# Minibinder variants against a MarR family regulator

The target was a MarR family winged helix-turn-helix transcriptional regulator from Eubacteriales.

Target sequence: MEQRESLLLWNLKKVNLELESVINGLLEDLGLTASQGAVLIYVLQNQETAICSAEIHRNFGIARPTVSNLLKKLRQKGYIQFENCPHDDRQKMILATPKGAGVKAALDIRIKSMEQELLRDVTDEEEKKMFECFNKLEQNLRTYKIGRK

Starting binder sequence: SEKKELLKKLKRLEAEFEKAAEKKKGGKKEMLKVIKELREIAKLFPSETLEGAVKAVKRRKKEIESGKEISKEAKKQIYKLLVLIRFYVREMKD

Structure prediction before any mutation:
């Protein structure tokens, strides 16, 4: 009864905020916030494609001004650079610098270790169902946004 | 110095890339030469980031060799490899 009075959306927000706080601490010595680290990892994992800010906005579901600020911070810290393609004025490529590439192993290890702790006592079946549910929630929110525009 | 020579070579390759990329048709031989030289320079730097970029460009090389025109995406990927190599060359000691 008491636990069922809590809306799922507030529990989701609480877990996300707590996770973000923990990851901020894990990345502090690299000078990265959790959000900055997530974007840098995404850039590092997608080196076979040209990545632009619009793709980051779409992939992470965060507002364009927030993406712009995250990218500016990463550039200021020397982890990424923007490059214009000489024949495409519409997009800037987002490229990891050697400094950014150099922290990949540390990022991978720390994030993997945190995910293992996060999923302690979560079965493979439960994890699979959680991904399925998150996909549905994301789709529902995307549909809701399109319907209100 | 080796750094100086590599930066000079990259500047020339950038100019050759631009010239080949501006052609509406053709430029395939010139672009294939640029790709070959970039891949040779990339071998000097052990980096997963460069390995990924080289792999993407290798696929584009095969498309161009098969007779396909140089797509906008191929131009982006080739230029990305050039820029990434330049980052690593700039990190070299003089």
């Amino acid at each position: 009864m008491e636990q069922r009075e809590s809306l799922l959306l507030w529990n989701l927000k609480k877990v996300n905020l707590e996770l973000e706080s923990v990851i901020n601490g894990l990345l502090e010595d690299l000078g990265l916030t959790a959000s900055q680290g997530a974007v840098l990892i995404y850039v590092l994992q997608n080196q076979e494609t040209a990545i632009c800010s619009a793709e980051i906005h779409r992939n992470f579901g965060i507002a364009r001004p927030t993406v712009s600020n995250l990218l500016k911070k990463l550039r200021q810290k020397g982890y990424i650079q923007f490059e214009n393609c000489p024949h495409d004025d519409r997009q800037k490529m987002i490229l990891a610098t050697p400094k950014g590439a150099g922290v990949k192993a540390a990022l991978d290890i720390r994030i993997k270790s945190m995910e293992q702790e996060l999923l302690r006592d979560v079965t493979d079946e439960e994890e699979k169902k959680m991904f399925e549910c998150f996909n549905k929630l994301e789709q529902n929110l995307r549909t809701y946004k399109i319907g209100r525009k | 110095s080796e750094k100086k020579e590599l930066l000079k070579k990259l500047k020339r390759l950038e100019a050759e890339f631009e010239k080949a990329a501006e052609k509406k048709k053709g430029g395939k031989k010139e672009m294939l030469k640029v790709i070959k030289e970039l891949r040779e320079i990339a071998k000097l730097f052990p980096s997963e980031t460069l390995e990924g970029a080289v792999k993407a460009v290798k696929r584009r090389k095969k498309e161009i060799e098969s007779g396909k025109e140089i797509s906008k995406e191929a131009k982006k990927q080739i230029y990305k490899l050039l820029v990434l190599i330049r980052f690593y060359v700039r990190e070299m000691k003089d």

All structures and binding outcomes below were predicted in silico, and none was measured.

## 1. G52R

Scoring of G52R against the target placed it below the parent sequence, here the starting binder, in predicted binding. The change put a long cation in place of glycine in binder helix 3. Neither sequence docked reliably, so contacts could not explain the decline.

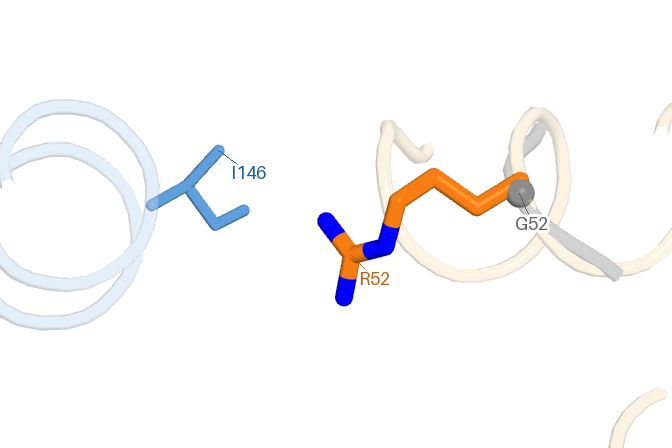
G52R near target I146, with the old binder laid onto the new pose (old side chain gray, new one orange, target residues blue). Dashes in these pictures mark polar contacts in a single prediction; the description keeps to bonds found in a majority of the models.

## 2. V83L

Introducing V83L gave a decline in predicted binding. Leucine lengthened a hydrophobic side chain in binder helix 4, but the binding mode remained too uncertain to interpret.

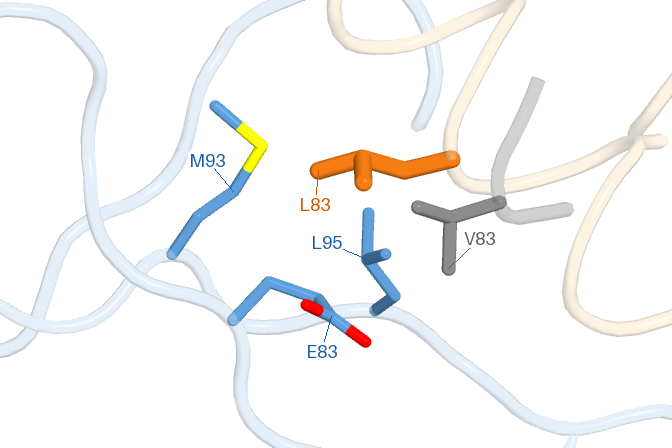
V83L with target E83, M93 and L95.

## 3. E22H and K76Y

Together, E22H and K76Y seemed to hurt predicted binding. Aromatic rings replaced charged side chains in helices 1 and 4. There was still no dependable pose, and the two effects could not be separated.

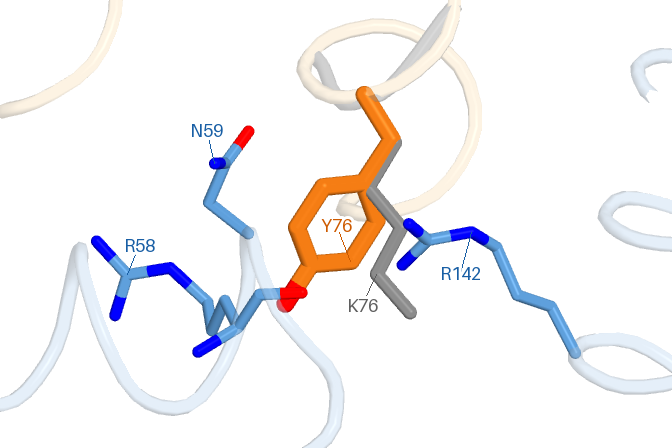
K76Y with target R58, N59 and R142, the old binder laid onto the new pose.

## 4. R90E

Scoring placed R90E far above the parent sequence in predicted binding, and the change was retained. The binder now adopted a defined pose, with helix 4 against a strand region and nearby loops of the target. Binder E90, in that helix, made no persistent target contact. The charge reversal may have acted indirectly, perhaps by tempering the binder's positive charge.

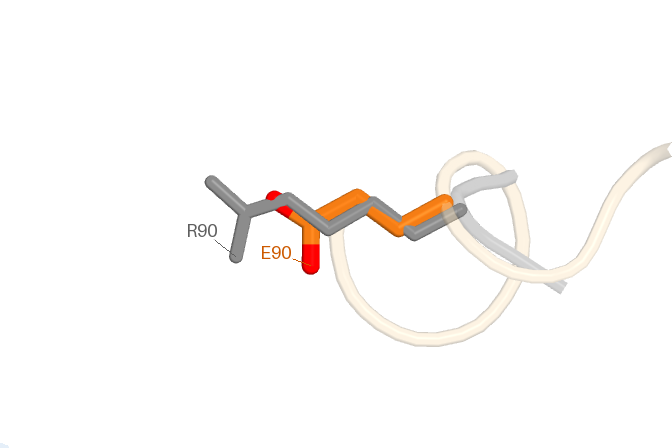
R90E, with no target residue close enough to be drawn.

## 5. G52E and A56M

Introducing G52E and A56M into helix 3 produced a large decline in predicted binding. Binder G52 had grazed target Q47 and E48, whereas glutamate kept no stable contact. Methionine at 56 packed against target E48, as alanine had. Binder K76 shifted from target A50 to C85, binder Y79 lost target C85, and binder K80 gained packing against target Q47. Added bulk or an acid near target E48 may have disturbed the fit, but neither change was isolated.

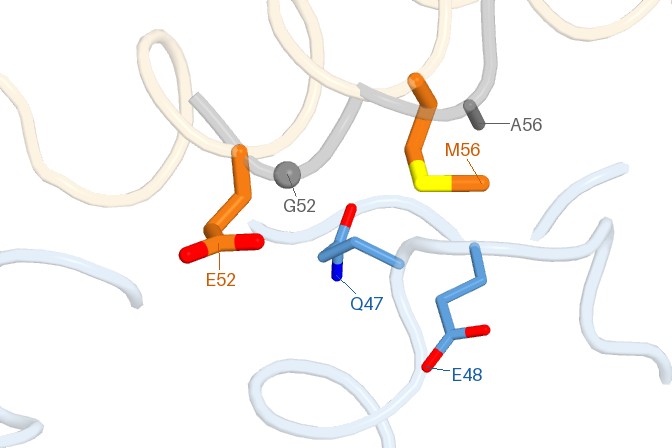
A56M and G52E with target Q47 and E48.

## 6. E73V

The E73V change seemed to hurt predicted binding badly. Binder E73, in helix 4, had lightly touched target A50, and valine lost that contact. Elsewhere, binder T49 gained a hydrogen bond to target Q47, while binder K76 and L84 packed against target C85 and L95, respectively. These contacts did not explain the decline, although valine's low helix propensity may have contributed.

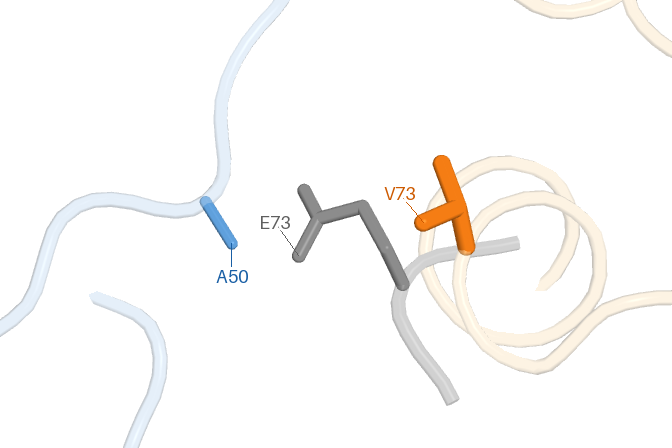
E73V with target A50.

## 7. E18K and Y88F

Scoring of E18K with Y88F placed the mutant far below the parent sequence in predicted binding. Binder E18, in helix 1, had packed against target P86 and H87 and hydrogen-bonded to the histidine. Lysine kept only the proline contact. In helix 4, F88 lacked the tyrosine hydroxyl but still rested on target P98, and K76 gained target C85. Either change could have been responsible.

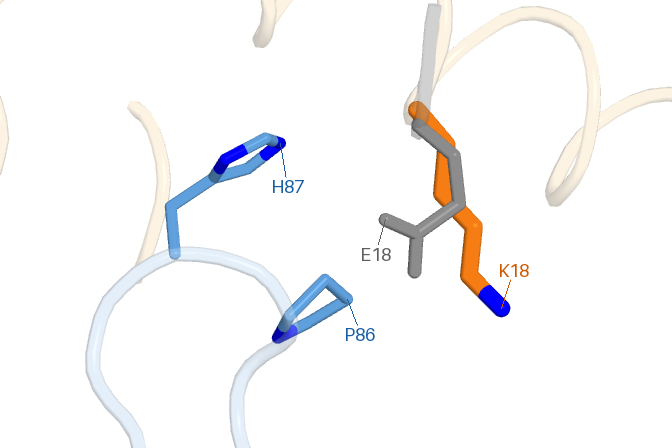
E18K with target P86 and H87.

## 8. V83R

Introducing V83R brought a steep decline in predicted binding. Binder V83 had packed against target E83 and L95, and with arginine the pose became unreliable. Although arginine can pair with glutamate, this site probably suited a compact nonpolar group. The earlier decline with leucine was consistent with a size limit, though it arose in a poorly docked background.

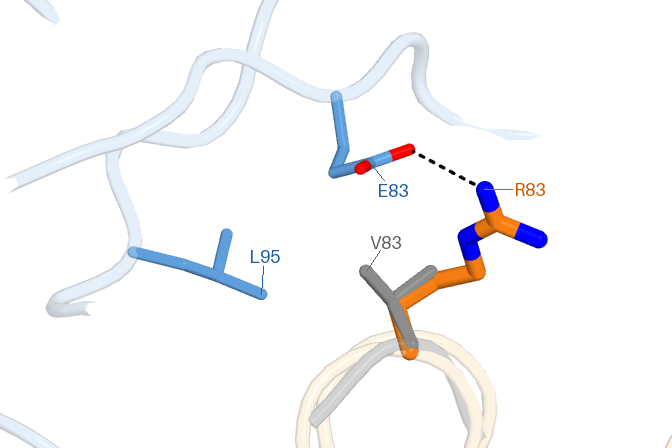
V83R with target E83 and L95.

## 9. E18K and I41L

The combination of E18K and I41L seemed to help predicted binding, and both changes were carried forward. Binder K18 again kept target P86 and lost H87, and binder K76 lost its packing against target D88. Position 41, in helix 2, had no lasting target contact with either side chain, so any effect there probably came through the binder's own packing. The contacts did not account for the gain. Tolerance of E18K here cast suspicion on Y88F in mutant 7, unless I41L had offset a cost of the lysine.

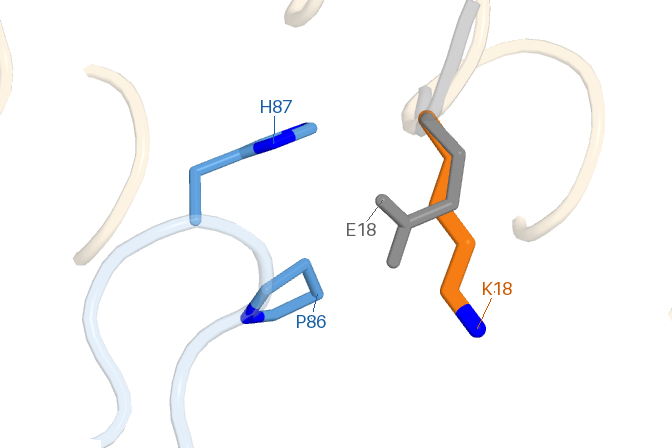
E18K with target P86 and H87.

## 10. R86Q

Scoring placed R86Q far below the parent sequence in predicted binding. Binder R86, in helix 4, had made marginal contact with target E83, and the shorter, neutral glutamine had no consistent partner. The size of the loss suggested that attraction to this acid mattered even without close packing.

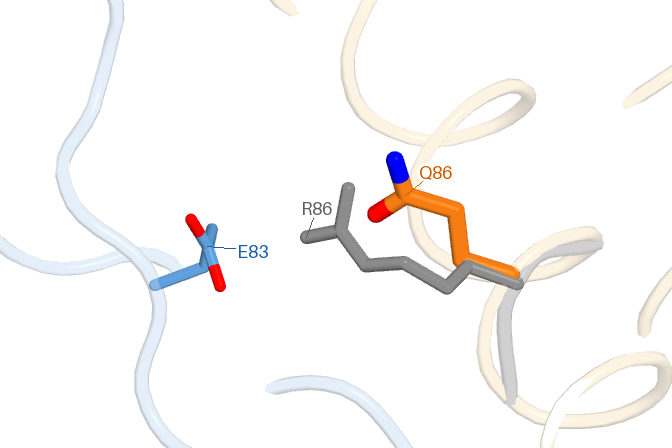
R86Q with target E83.

## 11. L84H

Introducing L84H caused a large decline in predicted binding. Binder L84, in helix 4, had only brushed target L95 and A96, yet the histidine mutant could no longer be docked with confidence. A polar ring was probably a poor match for this nonpolar patch.

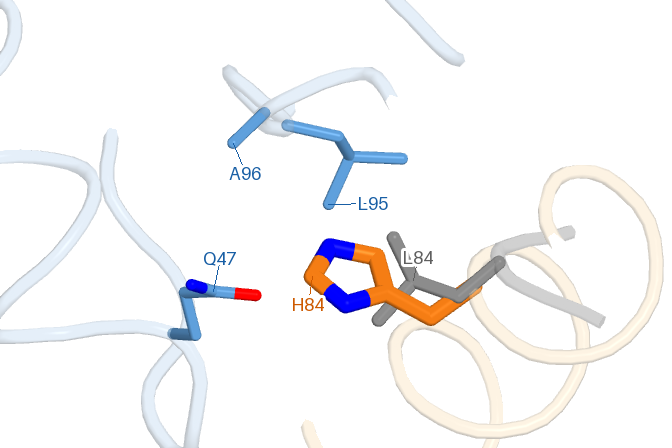
L84H with target Q47, L95 and A96.

## 12. Q77E and Y88F

Paired in helix 4, Q77E and Y88F seemed to hurt predicted binding severely, and the defined pose was lost. Binder Q77 had hydrogen-bonded to the backbone of target E48, and binder Y88 had packed against target P98. Glutamate lacks the amide's hydrogen-bond donor and would bring negative charge near an acidic residue. However, Y88F had also been present in mutant 7, so the loss could not be assigned to Q77E alone.

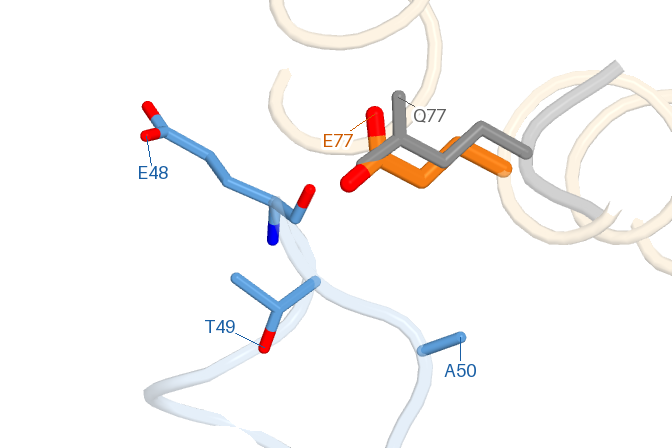
Q77E with target E48, T49 and A50.

## 13. R59K and Y79L

Scoring of R59K with Y79L placed the pair below the parent sequence in predicted binding. Binder R59, in helix 3, had formed a salt bridge with target E48, which lysine did not maintain despite its charge. In helix 4, L79 kept the tyrosine's contacts with target P86 and M93 and added target E83. Binder K75 and K76 gained packing against target P86, but binder E14 came close to the like-charged target E83. The lost bridge and this repulsion may have outweighed the extra packing.

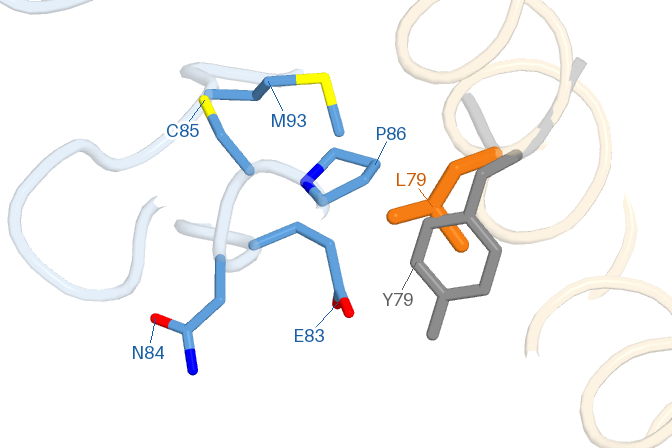
Y79L with target E83, N84, C85, P86 and M93.

## 14. T49Y

Introducing T49Y gave an improvement in predicted binding, and the change was retained. Binder T49, in helix 3, had packed only against target Q47. Tyrosine kept that contact, reached target L44, A96 and A101, and hydrogen-bonded to the A96 backbone. Its ring probably covered nonpolar surface beyond the reach of threonine while placing a hydroxyl beside a polar partner.

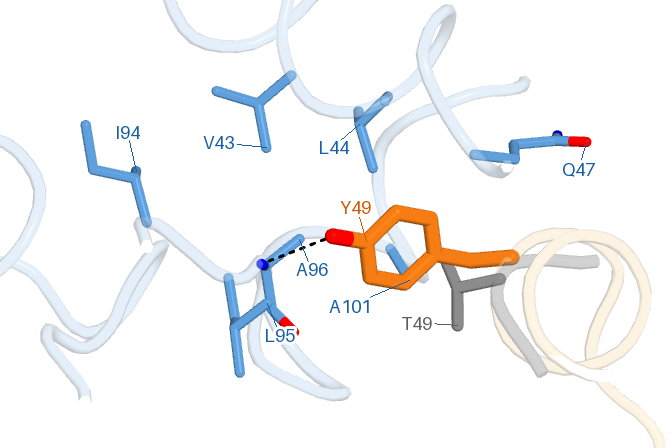
T49Y with target V43, L44, Q47, I94, L95, A96 and A101.

## 15. S66A

The S66A change seemed to do essentially nothing to predicted binding, and the parent sequence was kept. Neither residue at this helix 3 position engaged the target persistently, consistent with a dispensable hydroxyl.

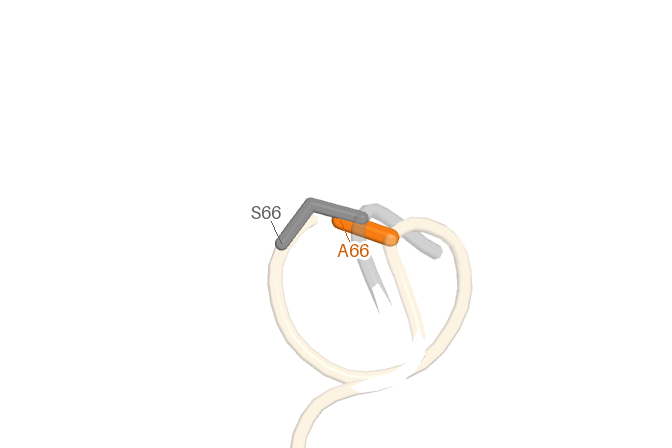
S66A, with no target residue close enough to be drawn.

## Final design and target preferences

Mutant 14 was the best overall, carrying E18K, I41L, T49Y and R90E. Its interface was modelled with confidence, and its predicted binding far exceeded that of the starting binder.

Final binder sequence: SEKKELLKKLKRLEAEFKKAAEKKKGGKKEMLKVIKELRELAKLFPSEYLEGAVKAVKRRKKEIESGKEISKEAKKQIYKLLVLIRFYVEEMKD

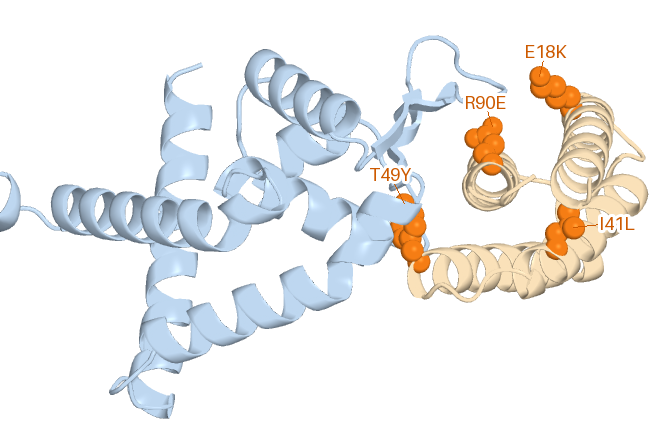
The final complex, with the target pale blue, the binder pale orange and side chains that differ from the start as orange spheres.

The predictions favored an interface carried mainly by binder helix 4. Nonpolar V83, L84 and F87 gathered on target L95, while binder F87, Y88 and E91 covered target P98. Binder F17 and Y79 met target P86, and binder A21 and K75 met target H87. From helix 3, tyrosine at 49 supplied both broad packing and a backbone hydrogen bond.

Polar contacts favored arginine at binder positions 59 and 86, which formed salt bridges with target E48 and E83, respectively. Hydrogen-bond donors at binder Q77 and K80 suited the backbone of the target's Q47–T49 loop. Away from direct contact, glutamate was strongly preferred to arginine at binder position 90.

The predictions disfavored larger side chains at binder position 83, histidine at 84, glutamine at 86 and valine at 73. They also argued, less firmly because these changes were paired, against acids near target E48, lysine at binder position 59 and removal of the binder's Y88 hydroxyl.